Side-chain replacements in a minibinder against a Stackebrandtia acyltransferase

The target is an acyltransferase from Stackebrandtia.

Target sequence: MPLPSAAELDSLLTGRLGCDPIDAAAVAAARPDPDADPELWWVMERCYRHLLADMGGIEMLLWPQLPDKWGATGRFVHLYALLAAIPETLAYNRSRGIEDEITWATLSNVAEKLRLNRARFGVPGLEVAHWFTLHFRGAIHRLGRLEFAPERAGEGFPDVDAGDLVLGVHIPQDGGPMSPDACAASIAWAREFFPHHFGDRFASRPLFVCSSWLLDPKLAEVLRPDANIVAFQKLFELLPAGEDASELGEKDVLRFVFDQVGDTDLASLPRDSTLRRVLAEGFAEPRGWQVRTGWFR

Starting binder sequence: MDEKEKKKEKILKLVKKLLKAFYELYRELMKKLERLKEKKKKSDKKDKDKRDRKISKLKEKIKRVEKSIKFLQDAFKEELQK

Predicted complex (target, then binder):
Amino acid sequence: MPLPSAAELDSLLTGRLGCDPIDAAAVAAARPDPDADPELWWVMERCYRHLLADMGGIEMLLWPQLPDKWGATGRFVHLYALLAAIPETLAYNRSRGIEDEITWATLSNVAEKLRLNRARFGVPGLEVAHWFTLHFRGAIHRLGRLEFAPERAGEGFPDVDAGDLVLGVHIPQDGGPMSPDACAASIAWAREFFPHHFGDRFASRPLFVCSSWLLDPKLAEVLRPDANIVAFQKLFELLPAGEDASELGEKDVLRFVFDQVGDTDLASLPRDSTLRRVLAEGFAEPRGWQVRTGWFR
Amino acid sequence: MDEKEKKKEKILKLVKKLLKAFYELYRELMKKLERLKEKKKKSDKKDKDKRDRKISKLKEKIKRVEKSIKFLQDAFKEELQK
Repeated sequence: MPLPSAAELDSLLTGRLGCDPIDAAAVAAARPDPDADPELWWVMERCYRHLLADMGGIEMLLWPQLPDKWGATGRFVHLYALLAAIPETLAYNRSRGIEDEITWATLSNVAEKLRLNRARFGVPGLEVAHWFTLHFRGAIHRLGRLEFAPERAGEGFPDVDAGDLVLGVHIPQDGGPMSPDACAASIAWAREFFPHHFGDRFASRPLFVCSSWLLDPKLAEVLRPDANIVAFQKLFELLPAGEDASELGEKDVLRFVFDQVGDTDLASLPRDSTLRRVLAEGFAEPRGWQVRTGWFR
Repeated sequence: MDEKEKKKEKILKLVKKLLKAFYELYRELMKKLERLKEKKKKSDKKDKDKRDRKISKLKEKIKRVEKSIKFLQDAFKEELQK
């Protein structure tokens, strides 16, 4: 298992991955040692082998949470397995003809998630390690402002059966405004990228799908007609709202816009931006905000 | 007992704890699936489609837990054989 040296680790985290120095220092301080931490070293090695055994796989790998007694090293053991896999991630993507710069743009999402963990919990950490099993196995790819992941279709999409491959659209929180031009450029790139590099999975004309609070049509009623979110919504045809749309919407808006997890007093939400004010006010109604699922070809 | 055997015992103790946590999660998800299937039986056509999407998502999560359990089980057997 090829872990970076201390110097290589710092260069990797603060350089190619774009991590804040505070996060890079916390990761470095939490490095597992095979003699001092034999249990965590074993977990890290098995997670690493799990990644390698399913390189190119499109389903998240689920790894066990470590008990709190393992401290910072336990919080970062999964990240170390991901970091160790980078040479294999690069090799896999190169074998698909994918340029390294796309791979590094994709993997740099780790830096965003480390920053978000500090904002939400007050400490460095990586809450969503299993999400990154897609990035580090070459399943998801960042193509400009958006990132795209093959996924198996659920029910209700036209001209595809449940279980068929479609392209999930994901919106990283970093990367600036979701302008119509930036989103259109990403989508145009995905239409070329996936049939070219993954022709064994996509012959042509993939179906794009997205599940997000950004697709709640109520946003178009309360935002300017020229808002980027409203323009983004116009790309999609919506499925009917799911049974849990409002539950998921509340959870996702609180997490991604307000940096809140767990029980939250909705009346106390900050209103220090137009978007936060609009979203906080919308919770006054029982419907609140919904996660909606949309598609386009 | 030498240091190699002590390391092995520590590892096996942790793996058993992790497997127990996954089995508990699996049981909870299977209970949730059963409740959703019961609600589907009582539903109108429109509500059946909504429940089918929710059931499908839950089945995907259960499958991931099953794969992770199998991965840990295989790893545990490998460690016992060392």

All structures and changes in binding described here come from computation, not from measurement.

The first step makes two replacements in the binder's second helix, K67E and A75V. Lys67 forms a salt bridge with the target's Glu59, and Ala75 rests against the target's Trp42 and Arg46. In the prediction, the variant behaves as a severely compromised binder, and the starting design remains the incumbent. No reliable bound arrangement emerges, so there are no new contacts to inspect. Glutamate would face a like charge, and branched valine may crowd its site, but their effects cannot be separated.

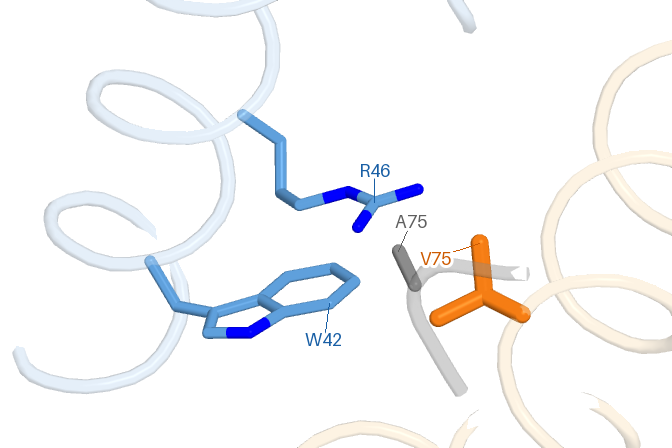
Binder replacement A75V beside Trp42 and Arg46, with the old side chain in gray, the new one in orange and the target's residues in blue. Dashes in these pictures mark polar contacts in a single prediction; the description keeps to bonds found in a majority of the models.

The next step is L72F, in the same helix, where leucine touches the target's Pro64. If L72F is introduced, the predicted verdict for binding is improvement, and the variant becomes the incumbent. Phenylalanine keeps Pro64 and also reaches the target's Trp42 and Trp63. Elsewhere, binder Leu14 gains contact with Trp70, Arg64 with Leu62, and Lys54 pairs with Glu243. The broad ring probably fills a hydrophobic space among the target's tryptophans and proline that leucine only partly occupies.

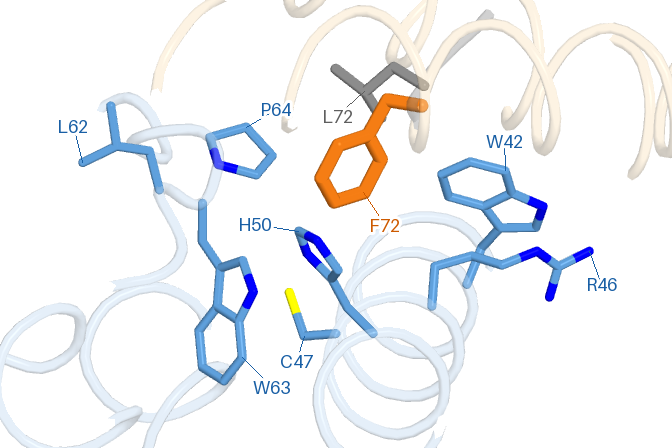
Binder replacement L72F, with target residues including Trp42, Trp63 and Pro64.

The neighboring binder residue, Phe71, lies against the target's Arg46, Arg49 and His50, and this step changes it to glutamine. With F71Q in place, predicted binding falls, and the phenylalanine stays. Glutamine touches and hydrogen-bonds to His50 but leaves both arginines, and several other binder contacts lapse, including that of Phe72 with the target's Trp63. An aromatic face can lie along arginine and histidine side chains, and a hydrogen bond seems a poor exchange for that coverage.

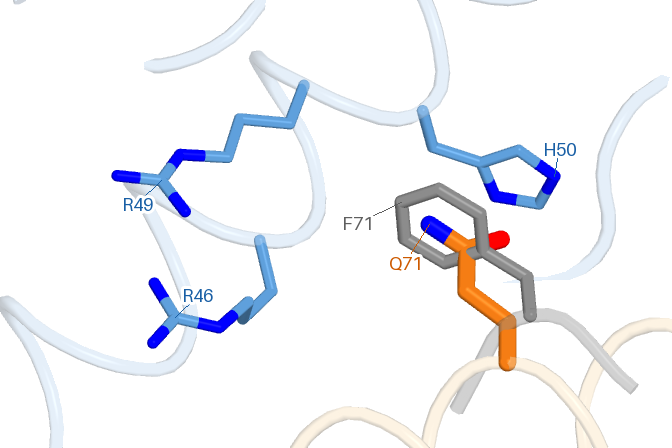
Binder replacement F71Q, with the target's Arg46, Arg49 and His50.

K10F and K50M come together. In the binder's first helix, Lys10 leans on the target's Glu39; in the second, Lys50 only grazes the target's Ala241 and Glu243. The double mutant is classed as affinity-reducing in the prediction and is set aside. Phe10 still meets Glu39, Met50 settles against Gly242 and Glu243, and binder Arg53 loses its hydrogen bond to the backbone of the target's Pro240. Both replacements remove a positive charge near an acidic residue, which may be the cost, though neither is isolated.

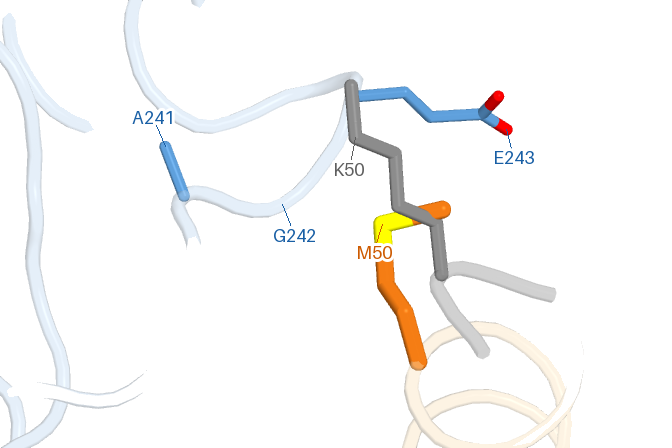
Binder replacement K50M, with the target's Ala241, Gly242 and Glu243.

Another step replaces two serines of the second helix, through S56F and S68A. Ser56 scarcely reaches the target's Gly154, while Ser68 touches the target's Leu62 and hydrogen-bonds to its backbone. The variant shows improved binding in the model and takes over as the incumbent. Phe56 spreads across the target's Arg152, Ala153 and Gly154, and Ala68 keeps the Leu62 contact without the hydrogen bond. The ring plausibly covers surface left open by small target residues, while alanine favors a helix. The gain belongs to the pair, and both are carried forward.

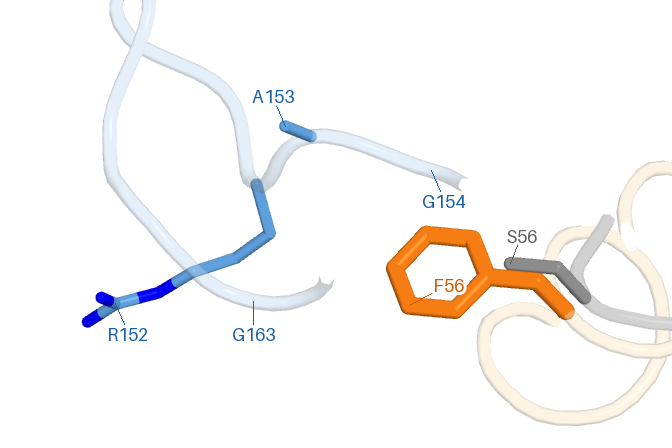
Binder replacement S56F, with the target's Arg152, Ala153, Gly154 and Gly163.

A75D puts an acid in place of the binder alanine that sits against the target's Trp42 and Arg46. Assessed against the target, this variant is predicted to bind less strongly than the incumbent and is not kept. Asp75 hydrogen-bonds to Trp42 and forms a salt bridge with Arg46, and binder Phe72 and Phe76 gain contacts. However, binder Glu78 loses its salt bridges to Arg46 and Arg49, and Arg53 its backbone hydrogen bond. The larger side chain appears to disturb a snug site, gaining a pairing at the expense of existing ones.

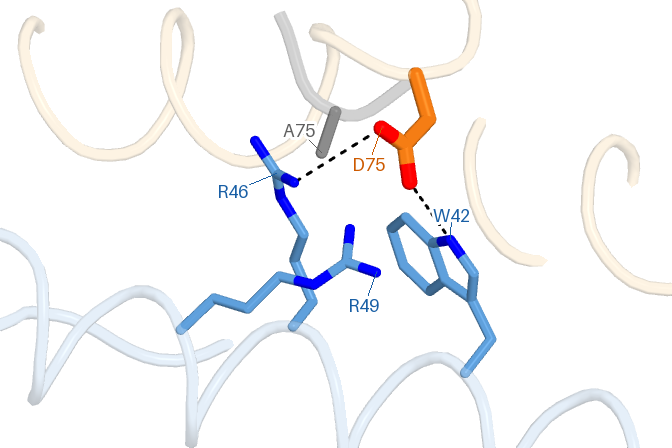
Binder replacement A75D, with the target's Trp42, Arg46 and Arg49.

The following step combines A75D with R51Y. Besides the alanine beside Trp42 and Arg46, it replaces a second-helix arginine that forms a salt bridge with the target's Glu243. The modelled variant behaves as a much poorer binder, so the incumbent stands. Tyr51 finds no stable partner. Asp75 again pairs with Arg46, Glu78 again loses its salt bridges, and binder Glu79 gives up its hydrogen bond to Trp42. Disturbing two separate patches at once may explain why the loss exceeds that of A75D alone.

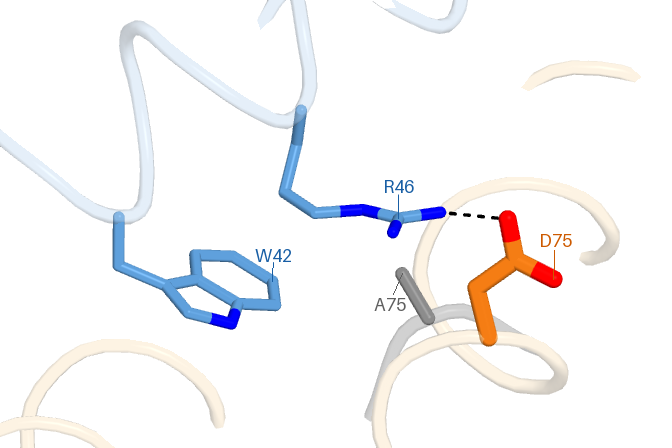
Binder replacement A75D, with the target's Trp42 and Arg46.

F71N and F72L alter adjacent binder rings: Phe71 covers the target's Arg46, Arg49 and His50, and Phe72 meets its Trp42, Trp63 and Pro64. If both are introduced, binding is expected to be impaired, and both phenylalanines are retained. Asn71 merely brushes His50, Leu72 holds only Trp42, and binder Arg64 leaves the target's Leu62. The shares of the loss are unknown, but the earlier single replacements also favor an aromatic ring at each position.

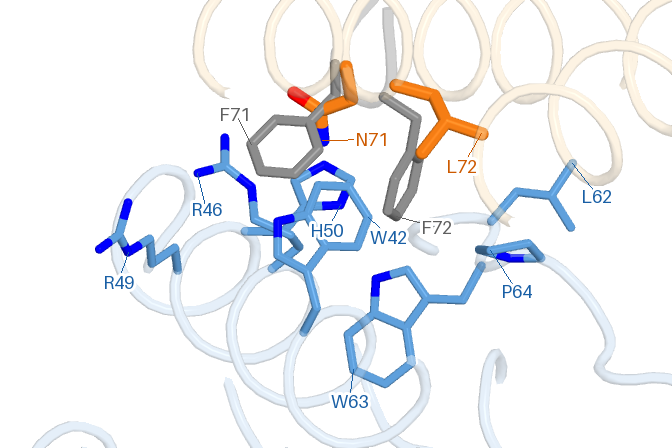
Binder replacements F71N and F72L, with target residues including Trp42, Arg46, His50, Trp63 and Pro64.

R51Y is now made alone, replacing the binder arginine paired with the target's Glu243. With it in place, computed binding stays about level, and the incumbent is unchanged. Tyrosine lies against Glu243, while binder Lys54 gains a salt bridge to the target's Asp244, which may compensate. The Arg51 pairing thus looks dispensable here, and the large loss seen with R51Y and A75D together seems to depend on the aspartate.

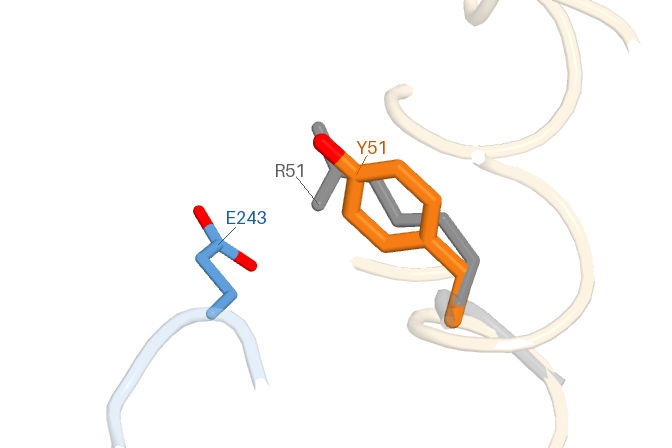
Binder replacement R51Y, with the target's Glu243.

The next step joins F56V to A75N. Binder Phe56 covers the target's Arg152, Ala153 and Gly154, and Ala75 abuts its Trp42 and Arg46. The prediction classes this mutant as affinity-reducing, and it is dropped. Val56 has no lasting contact with the target, whereas Asn75 keeps both neighbors and adds hydrogen bonding to Arg46. Valine is probably too short to do the ring's work, although asparagine may also crowd the alanine's site.

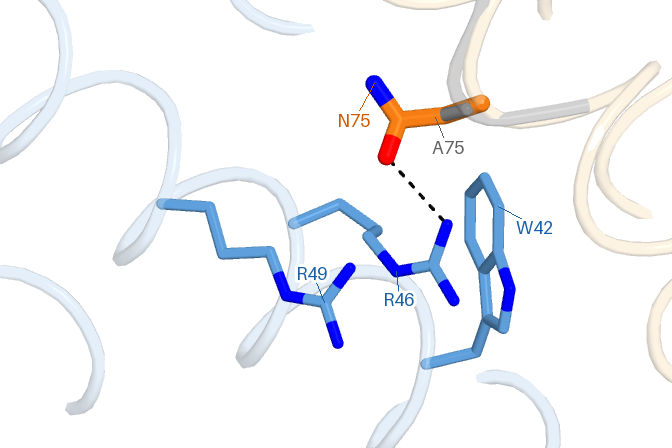
Binder replacement A75N, with the target's Trp42, Arg46 and Arg49.

L14Y is then paired with R51Y. Leu14, in the binder's first helix, touches the target's Glu39 and Trp70, and Arg51 has its salt bridge to Glu243. The variant shows essentially unchanged predicted binding and does not displace the incumbent. Tyr14 keeps the leucine's partners, adds the target's Val43 and Leu66, and hydrogen-bonds to Trp70; Tyr51 again rests on Glu243. Since R51Y alone is neutral, L14Y seems to add little, a result its wider contacts do not explain.

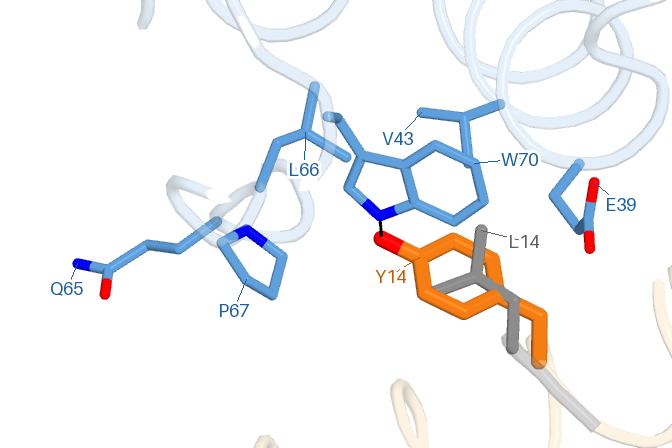
Binder replacement L14Y, with target residues including Glu39, Val43, Leu66 and Trp70.

D44G changes an aspartate in the loop between the binder's helices, where it has no persistent contact with the target. This variant is predicted to bind about as strongly as the incumbent, which stays. Glycine likewise makes no steady contact, and a loop away from the interface can presumably absorb the lost charge and added flexibility.

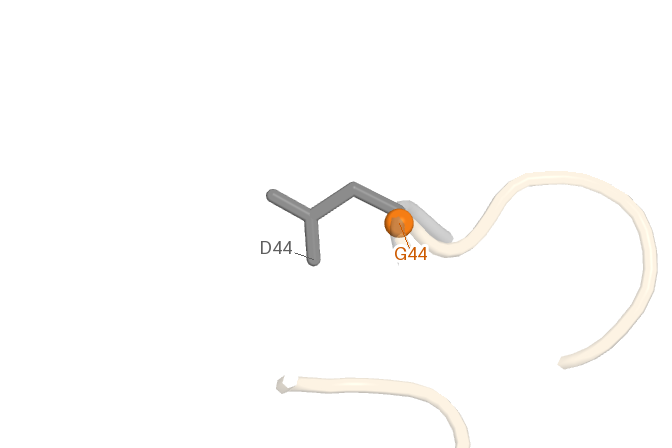
Binder replacement D44G, with no target residue near enough to be drawn.

F76Y adds a hydroxyl to a ring in the binder's second helix that only skims the target's Trp42. In the model, the variant behaves as a binder equivalent to the incumbent and is not adopted. Tyrosine is just as marginal to Trp42, so the hydroxyl apparently has no target partner to engage.

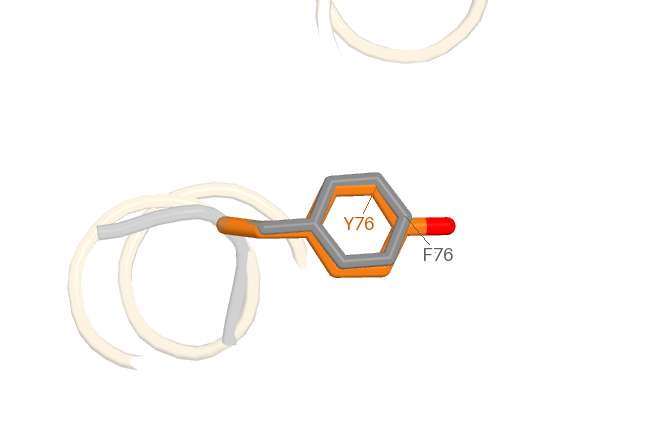
Binder replacement F76Y, with no target residue close enough to appear.

K50H replaces a binder lysine that, in the incumbent, lightly touches the target's Ala241. If it is introduced, the computed verdict is no appreciable change, and lysine stays. Histidine meets the target's Gly242 and hydrogen-bonds to Asp244. Binder Asp49 reaches the target's Gly156, and Arg53 shifts its backbone hydrogen bond from Pro240 to Glu155. This region seems to allow alternative polar arrangements, and position 50 evidently need not be lysine, which weakens a simple charge explanation for the earlier K50M variant.

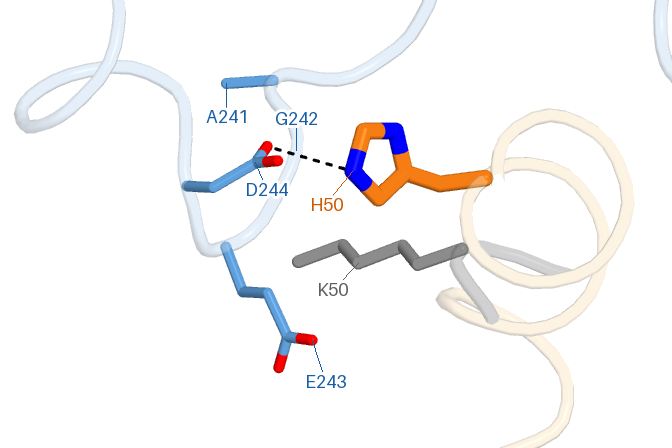
Binder replacement K50H, with the target's Ala241, Gly242, Glu243 and Asp244.

K7I and K10R both fall in the binder's first helix. Lys7 forms a salt bridge with the target's Asp35 and touches Pro38, and Lys10 lies against Glu39. With both in place, predicted binding holds roughly level, leaving the incumbent as it is. Ile7 keeps only Pro38, Arg10 forms a salt bridge with Glu39, and binder Ile11 also reaches that glutamate. The lost and gained pairings may cancel, or both may be worth little.

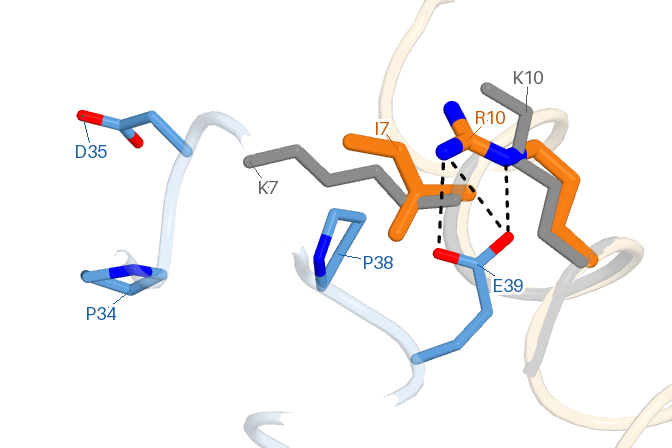
Binder replacements K7I and K10R, with the target's Pro34, Asp35, Pro38 and Glu39.

A further step makes K10R by itself, at the binder lysine resting on the target's Glu39. The mutant is classed as affinity-neutral in the prediction and is not carried forward. Arginine touches Pro38 and pairs with Glu39; elsewhere, binder Phe72 gains contact with the target's Arg46 as Glu78 loses its salt bridge there. The similar results with and without K7I suggest that charge pairs at this end of the helix count for little, perhaps because water competes for them.

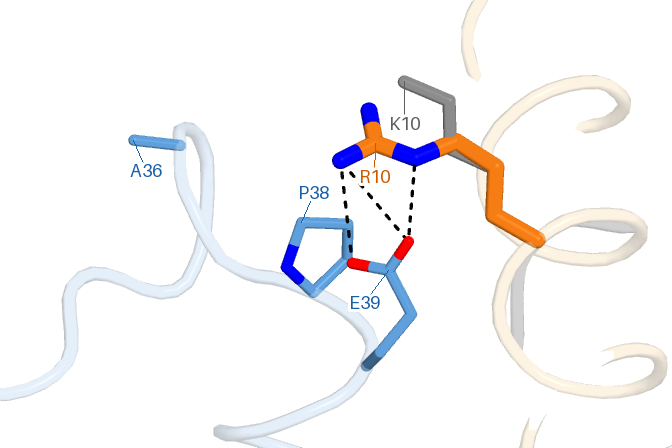
Binder replacement K10R, with the target's Ala36, Pro38 and Glu39.

The best design overall carries S56F, S68A and L72F. It is predicted to bind far better than the starting design, and its interface is modelled with confidence.

Final binder sequence: MDEKEKKKEKILKLVKKLLKAFYELYRELMKKLERLKEKKKKSDKKDKDKRDRKIFKLKEKIKRVEKAIKFFQDAFKEELQK

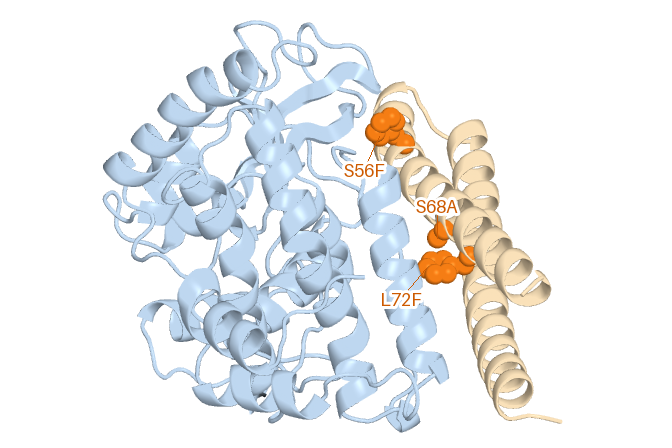
The whole final complex, with the target in pale blue, the binder in pale orange and the side chains that differ from the start as orange spheres.

Against this target, the predictions favor aromatic coverage from the binder's second helix: Phe72 among the target's Trp42, Trp63 and Pro64, and Phe71 across Arg46, Arg49 and His50. They also favor Phe56 over the target's Arg152 to Gly154, adopted together with a small Ala68 against Leu62. Position 75 is best left as alanine, since every variant with a larger residue there is predicted to bind less well, although only aspartate is tried alone. Beside it, binder Glu78 and Glu79 supply acidic partners for the target's Arg46, with Glu78 also reaching Arg49. The first helix contributes hydrophobic contacts through Ile11, Val15, Leu18 and Phe22, none of which is varied.

Binder positions 7, 10, 14, 44, 50, 51 and 76 each accept a replacement without predicted gain or loss. The changes to avoid are polar amides at 71, a return to leucine at 72 and bulk at 75. Shrinking 56, reversing the charge at 67 and making both 10 and 50 hydrophobic are also suspect, though the evidence comes only from combined replacements. Throughout, the predictions reward well-placed nonpolar surface more than an added hydrogen bond or salt bridge.